The target is methylmalonyl-CoA epimerase from Bacillales: MNPFLKKVDHVGIAVHSIEERLPYYQDLLGFELTEMDCLVQQEVKVAFLSSGEIDIELLEPIRDGGAVARFLSRKGEGIHHFALQVDDLESCLQAVNEKNASACLGPPVPGARGRTVAFLDPKLFGGVLVELCQRKNERCAE

The starting binder is a nanobody, numbered sequentially along its chain: QVQLVETGGGLVQPGGSLRLSCTASGFNPGMRLMTWYRQAPGKQRELVAVIDTKYGIKNYTDSVRGRFTISRDNTKNMVYLQMNSLKPEDTAVYYCNVERSKSWGQGTQVTVSS

The predicted pose of the binder on its target:
């Protein structure tokens, strides 16, 4: 059992336009838009949608040559990645690296909603891009 | 098709300020996503700042956060980049873009040297 993995944090969906897709999630399925952001390092605009237990991240490219734009060009709109919530990303990555030294695509980077994220090589997961994400340190006493 | 014209570059000493302007002909009033990129000699063009005016989002690459401010004049089709506390590392040609336009302007040169 991996003690660091908690749950699916969100599913990331590549779209051509957040504005065009957002109403179907909100009006048809009743999701609530909880955050919009532009991630400069990843060159994507993101919209987070929640139904309480389910989080969806819509990803729209900021430029035509970025990773999400290339995904759209090759595969069209669709599921880009899913994210697994971890309690301690550095410890989780250390454990992963000890088992497979080439599993991580790179060091942890800032993600949306103040999170820290790392990606695993999709070849290990049959072409599925897996994100590990650590939420902000949240304290109930506040 | 959008045509983009960047202005406001120049030579400035370290610690100085410049304000870049971008005008876009063929601009649709509904266009909300605007960006500034820069390209230093021998380097790839990098995203520096982004604004999405519908959602009130502004963001910046880490090296300019706190020093640069992107803004839009709501009454004009203009986008600005206010650059304060300039460093030699900011030397580059600066380009704006609107809604991921495939057309680029000529850019405006910013040179920071003592």
């Amino acid at each position: 059992m991996n003690p660091f993995l908690k749950k699916v944090d969100h599913v990331g969906i590549a779209v051509h336009s957040i504005e065009e897709r957002l109403p179907y999630y909100q009006d048809l399925l009743g999701f609530e838009l909880t955050e919009m952001d532009c991630l400069v390092q990843q060159e994507v605009k993101v919209a987070f949608l929640s139904s309480g237990e389910i989080d969806i991240e819509l990803l729209e490219p900021i430029r035509d040559g970025g990773a999400v734009a290339r995904f759209l060009s090759r595969k069209g709109e669709g599921i880009h990645h899913f994210a697994l919530q971890v309690d301690d990303l550095e410890s989780c990555l250390q454990a992963v690296n000890e088992k497979n030294a080439s599993a991580c695509l790179g060091p942890p980077v800032p993600g949306a909603r103040g999170r820290t994220v790392a990606f695993l090589d999709p070849k290990l997961f049959g072409g599925v891009l897996v994100e590990l994400c650590q939420r902000k340190n949240e304290r109930c006493a506040e | 098709q959008v045509q983009l014209v960047e202005t406001g570059g120049g030579l400035v000493q370290p610690g100085g300020s410049l304000r870049l302007s971008c005008t876009a002909s063929g601009f649709n009033p509904g266009m909300r996503l605007m960006t500034w990129y820069r390209q230093a000699p021998g380097k790839q063009r990098e995203l520096v700042a982004v604004i999405d005016t519908k959602y009130g989002i502004k963001n910046y690459t880490d090296s300019v956060r706190g020093r640069f401010t992107i803004s839009r004049d709501n009454t004009k089709n203009m986008v600005y980049l206010q650059m304060n506390s300039l460093k030699p590392e900011d030397t580059a040609v600066y380009y704006c873009n609107v809604e991921r336009s495939k057309s680029w302007g000529q850019g405006t040169q910013v040179t920071v040297s003592s």

All structures and binding effects described here are computed predictions, with no laboratory measurement behind them.

The first trial makes the swap Y55A in CDR2, and the modelled interaction is essentially unchanged. Tyrosine rests against the target's M36, and alanine still reaches it, although the binder's R100 loses its salt bridge to target D64. The phenol ring seems to contribute little here. The starting design remains the parent sequence, on which the next trial is built.

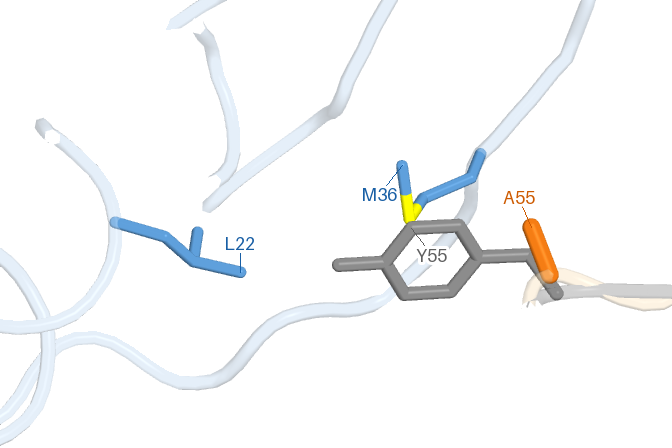
Y55A beside target L22 and M36, with the old side chain gray, the new one orange and target residues blue. In every panel, a dashed line is a polar contact in that particular model; the description keeps to bonds found in a majority of the models.

The second trial combines R32K in CDR1, N59M in CDR2 and R100I in CDR3, and comes out far behind in the prediction. In the parent sequence, R32 pairs with target E19, N59 hydrogen-bonds to the backbone of target C38, and R100 forms salt bridges with target E60 and D64. The variant cannot be placed reliably. Losing the amide at 59 or the charge at 100 could account for that, but their effects cannot be separated.

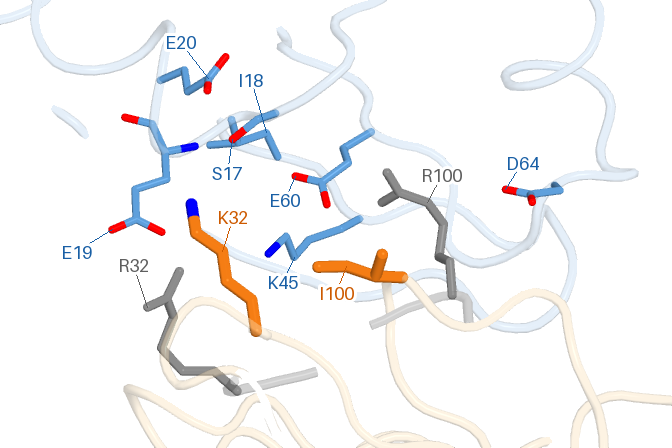
R100I and R32K laid onto the parent's pose, with target E19, K45, E60 and D64.

With L33F in CDR1 and I57K in CDR2, the modelled interaction gets much weaker. L33 only grazes target C38, while I57 lies along the target strand at M36, D37 and C38. No convincing complex emerges after the swaps. A flexible, charged lysine may cover that strand poorly, or the phenylalanine may crowd it.

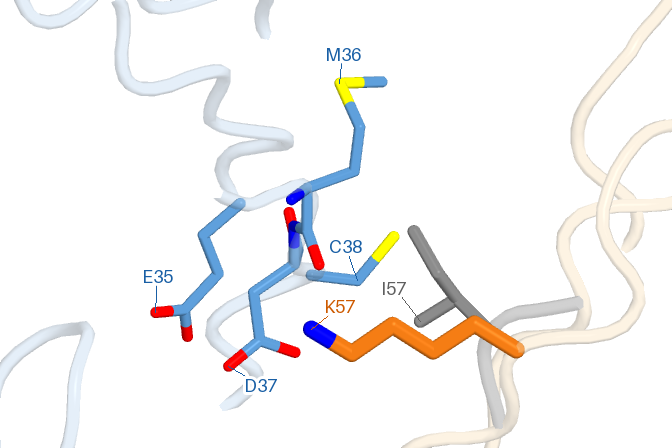
I57K laid onto the parent's pose, along target E35 to C38.

Next is Y55W alone, which is predicted to be helpful. Tryptophan keeps the contact with target M36, and its broader ring plausibly suits the pliable, nonpolar methionine. Elsewhere, framework Y37 gains a hydrogen bond to target E43, and the binder's K102 settles against target D64 as R100 lets go of it. Since alanine does about as well as tyrosine, the benefit appears particular to the indole and is no simple trend with size. Y55W enters the parent sequence.

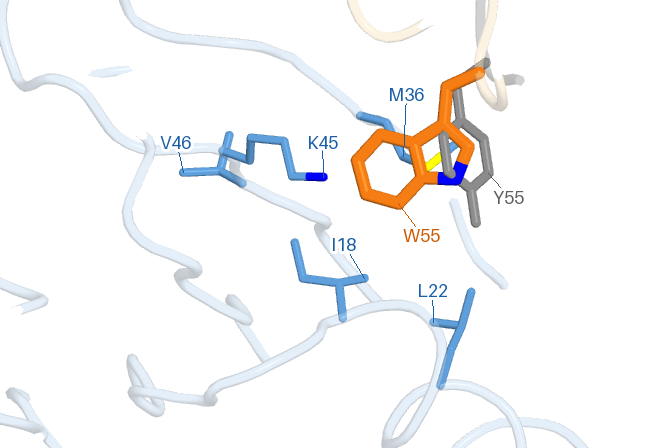
Y55W among target I18, L22, M36 and K45.

Pairing D52Q with the reversion W55Y, both in CDR2, leaves the design far behind in the prediction. D52 forms a salt bridge with K45 on a target strand, which neutral glutamine cannot reproduce, and the variant finds no dependable binding position. Tyrosine against target M36 is compatible with the starting complex, so suspicion falls mainly on D52Q, though it is not tested alone.

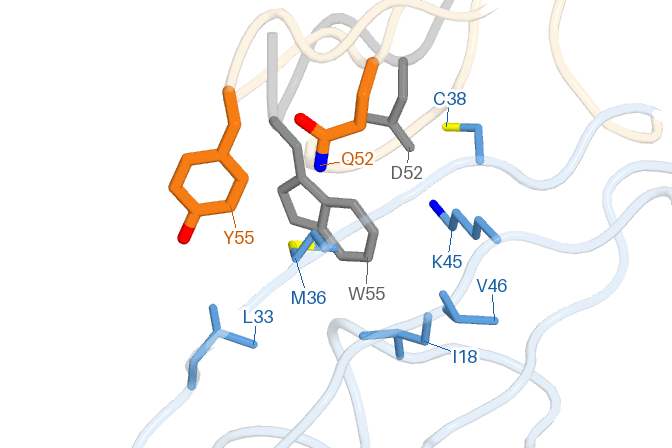
W55Y and D52Q near target M36, C38 and K45.

The sixth trial puts G30H in CDR1 and R100K and S101N in CDR3, and the modelled interaction gets weaker. Positions 30 and 101 make no lasting contact before or after. K100 keeps the salt bridge to target E60, but trades arginine's hydrogen bond to the P61 backbone and its packing along the P61 to R63 stretch for hydrogen bonds with the target backbone at H16 and I62. The binder's E99 pairs with target K45 while approaching the like-charged E60, and K102 now pairs with target D64. Meanwhile, framework Y37 loses its bond to target E43 and L47 leaves target I62. The new polar contacts apparently fail to repay the losses.

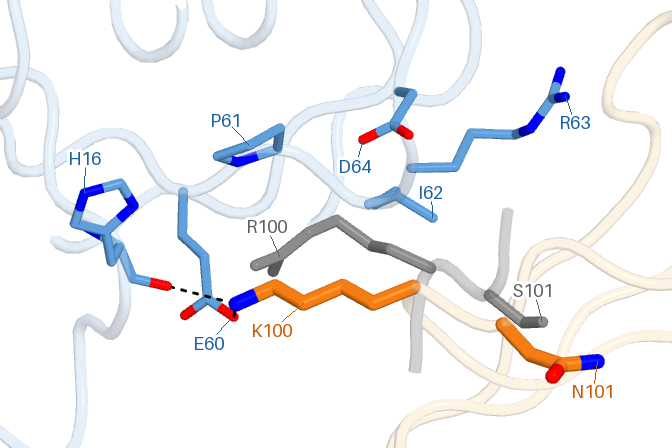
R100K and S101N with target H16 and E60 to D64.

Together, T35Y, W55K and R100L, one in each CDR, are predicted to be very harmful. In the parent sequence, T35 just brushes target I62, W55 covers target M36, and R100 pairs with target E60. The variant's placement is too uncertain to read contacts from. Added bulk at 35, a charge beside methionine and the loss of the glutamate's partner are all possible causes.

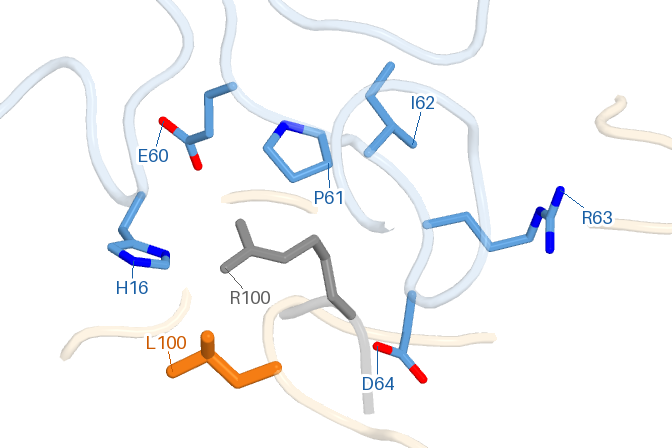
R100L laid onto the parent's pose, with target H16 and E60 to D64.

The eighth trial, R32G with I57S and N59T, comes out far behind in the prediction. Glycine removes the side chain that pairs with target E19, serine offers little of isoleucine's nonpolar surface to target M36 through C38, and threonine may be too short to reach the C38 backbone as asparagine does. With no trustworthy model of this complex, these remain inferences from the old contacts.

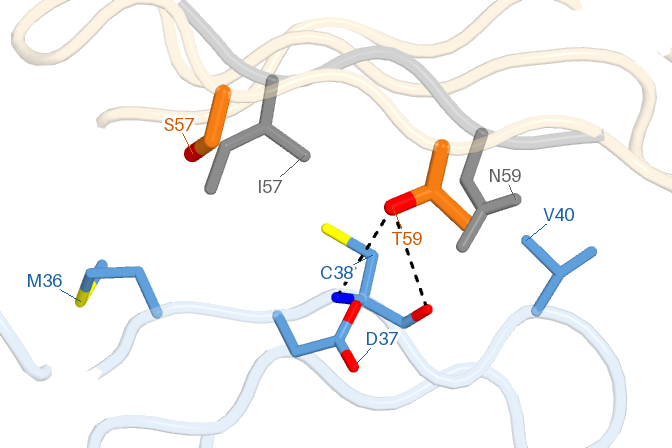
N59T and I57S beside target M36, D37, C38 and V40.

R100K is then tried by itself, and the modelled interaction gets weaker. Lysine preserves the salt bridge to target E60, the hydrogen bond to the P61 backbone and the contacts with I62 and R63. It no longer lies against P61, however, and the binder's K102 comes away from target D64. In this setting charge alone seems insufficient, perhaps because arginine's flat guanidinium group also supplies packing surface.

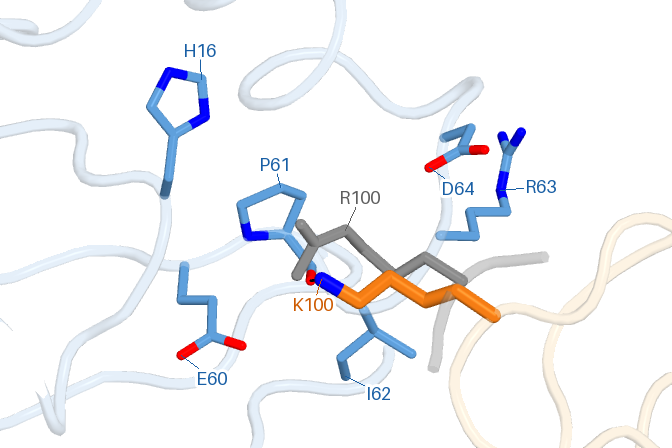
R100K with target H16, E60, P61, I62 and R63.

The tenth trial introduces R32I, D52S and N59I, a set predicted to be strongly harmful. The outgoing side chains all make polar contacts with the target: R32 with E19, D52 with K45, and N59 with the C38 backbone. The replacements carry no charge, and an isoleucine side chain cannot hydrogen-bond, which may be why no well-defined complex results.

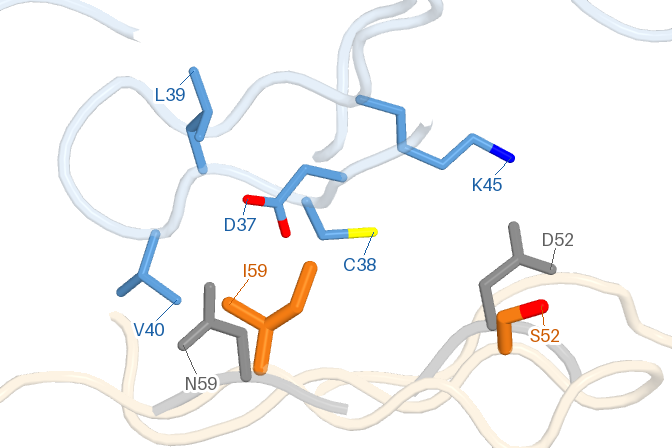
N59I and D52S laid onto the parent's pose, near target C38, V40 and K45.

When D52Q is combined with N59W, the modelled interaction gets much weaker. Target K45 again loses its acidic partner, and a bulky indole replaces the small amide that sits by target C38 and V40. The binder has no reliable placement. Either swap could be responsible, and the parent sequence still carries only Y55W.

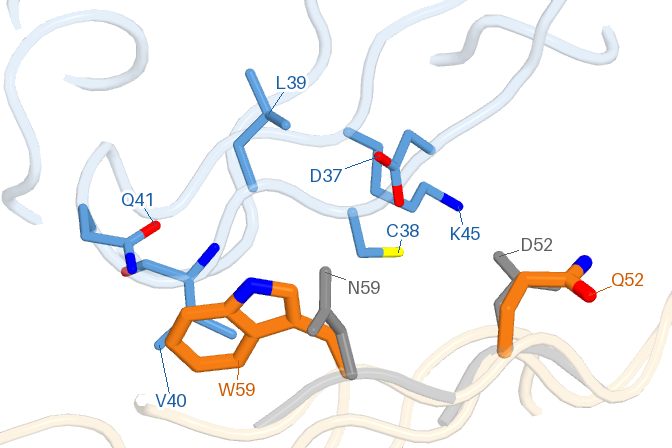
N59W and D52Q laid onto the parent's pose, with target D37 to Q41 and K45.

K54V in CDR2 with R100H in CDR3 comes out behind in the prediction. The parent's K54 and R100 form salt bridges with target E19 and E60, respectively. The variant docks differently, with V54 against target K75 and H100 against target S102. Valine is neutral and histidine mostly so, suggesting that one or both positive charges help hold the binder at the original site.

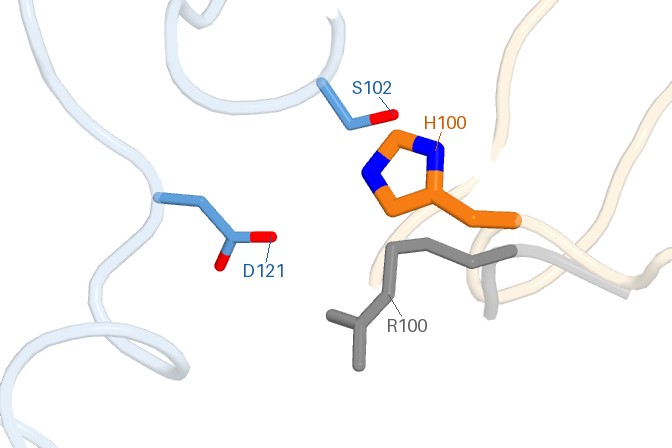
R100H near target S102 and D121, with the old binder laid onto the new pose.

The thirteenth trial joins G56R in CDR2 to R100K and S101N, and comes out ahead in the prediction. As in the sixth trial, K100 gives up arginine's hold on target P61, keeps the E60 salt bridge and hydrogen-bonds to the H16 backbone, while its own backbone bonds to that of target I62. This time it also nestles against E60 and I62. The binder's E99 takes over target K45 from D52, despite coming close to target E60, and L33 closes onto target C38. Y37 keeps its bond to target E43, though L47 and K102 lose touch with target I62 and D64.

This variant differs from the sixth only at positions 30 and 56, and neither steadily touches the target, so direct contacts do not explain the reversal. R56 might alter the shape of CDR2 or add long-range attraction to an acidic surface. All three swaps pass into the parent sequence.

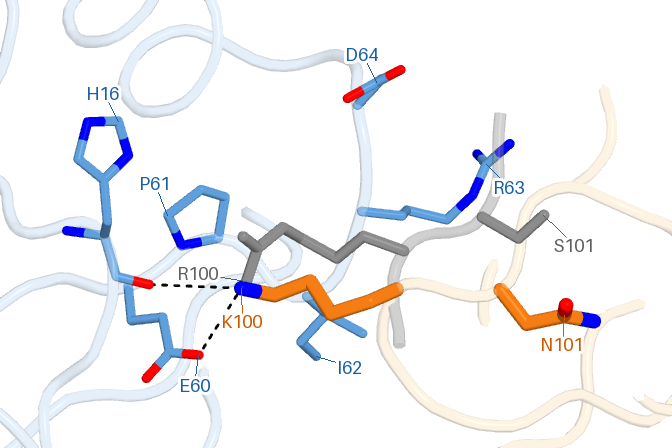
R100K and S101N beside target H16, E60, I62 and R63.

With R32K in CDR1 and V98Q in CDR3, the modelled interaction gets stronger. By now R32 has no persistent target contact, and lysine makes none either. V98 has none, and glutamine only skims target R63. The gains lie elsewhere: N101 makes a backbone hydrogen bond with target R63, framework W104 leans on the same arginine, and Y37 fits more closely against target E43. An indirect adjustment of CDR3 is plausible, but neither swap can take the credit alone. Both are carried forward.

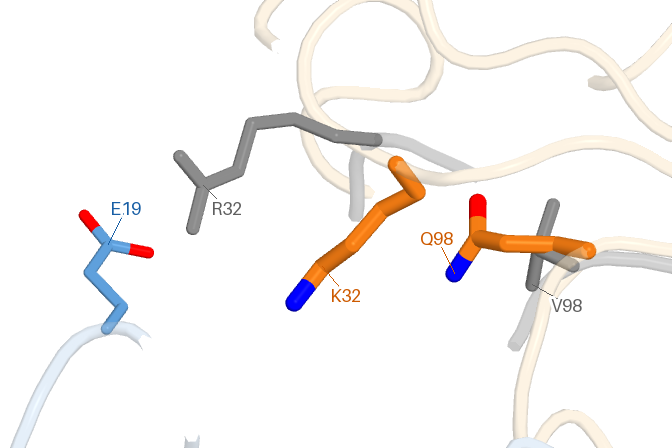
V98Q and R32K, shown with target E19.

K58F in CDR2 is predicted to be harmless, with no clear benefit. Neither side chain engages the target, although both neighbours in the chain do, so this position probably points away from the interface. D52 regains its salt bridge to target K45 while L33 loses contact with that lysine. The parent sequence keeps K58.

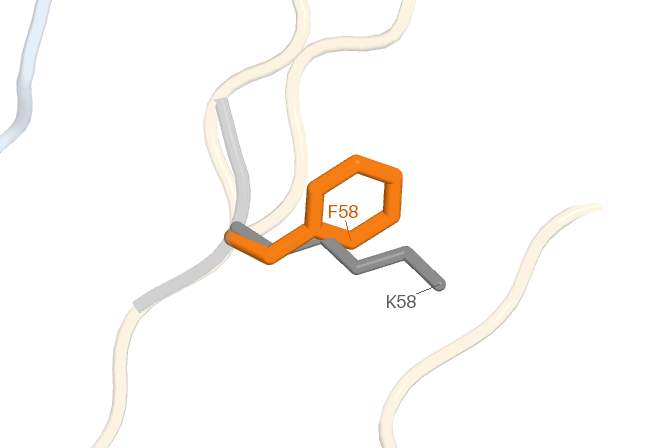
K58F, with no target residue close enough to be drawn.

The sixteenth trial makes D52Q, I57L and N59F in CDR2, and falls far behind in the prediction. In the parent sequence, D52 is only marginally in contact with target K45, I57 lies across target M36, D37 and K45, and N59 hydrogen-bonds to target D37 and the C38 backbone. The variant yields no credible binding arrangement. Phenylalanine cannot make the amide's bonds, which is an appealing explanation, but leucine's different branching and the lost charge may matter too.

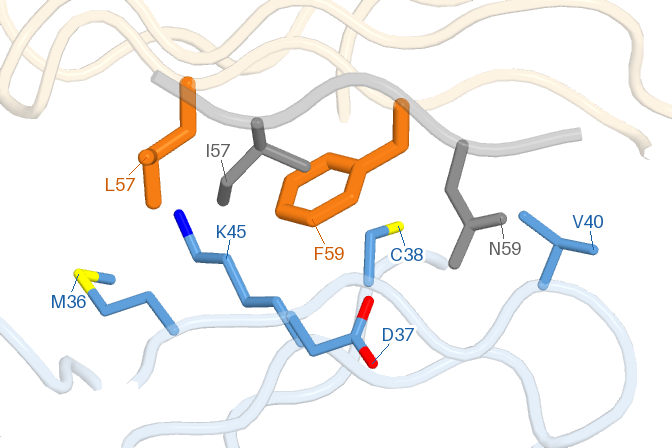
N59F and I57L with target M36, D37, C38, V40 and K45.

The best design overall comes from the fourteenth trial. It carries R32K, Y55W, G56R, V98Q, R100K and S101N, has a confidently modelled interface, and comes out far ahead of the start in the prediction.

Its sequence is: QVQLVETGGGLVQPGGSLRLSCTASGFNPGMKLMTWYRQAPGKQRELVAVIDTKWRIKNYTDSVRGRFTISRDNTKNMVYLQMNSLKPEDTAVYYCNQEKNKSWGQGTQVTVSS

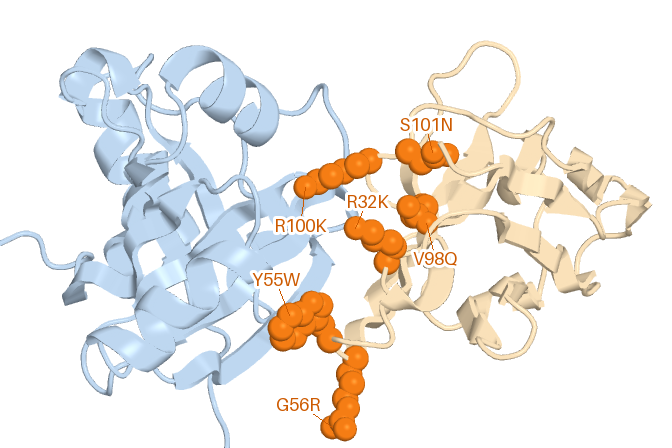
The whole final complex, with the target pale blue, the binder pale orange and side chains that differ from the start as orange spheres.

Against this target, the predictions favor a binder that covers the strand around M36 and C38 with nonpolar side chains. Tryptophan at binder position 55, lying against target L22 and M36, is the only swap predicted to help in isolation. The binder's L33, V50 and I57 extend that cover, N59 supplies a small amide for hydrogen bonds to the strand, and framework Y37 and L47 meet the target around E43.

Around this patch, the predictions favor complementary charges: K54 for target E19, an acid at 52 or 99 for target K45, and a long, positive side chain at 100 for target E60. Arginine does better there in the direct comparison, and lysine comes out ahead only in the company of G56R and S101N. N101 and W104 complete the interface at the target's R63 loop. The changes to avoid are removing the charge at 100 and replacing D52, I57 or N59. Every variant that does so falls behind in the prediction, although each carries several swaps, so the warning is firmer for those combinations than for any single position.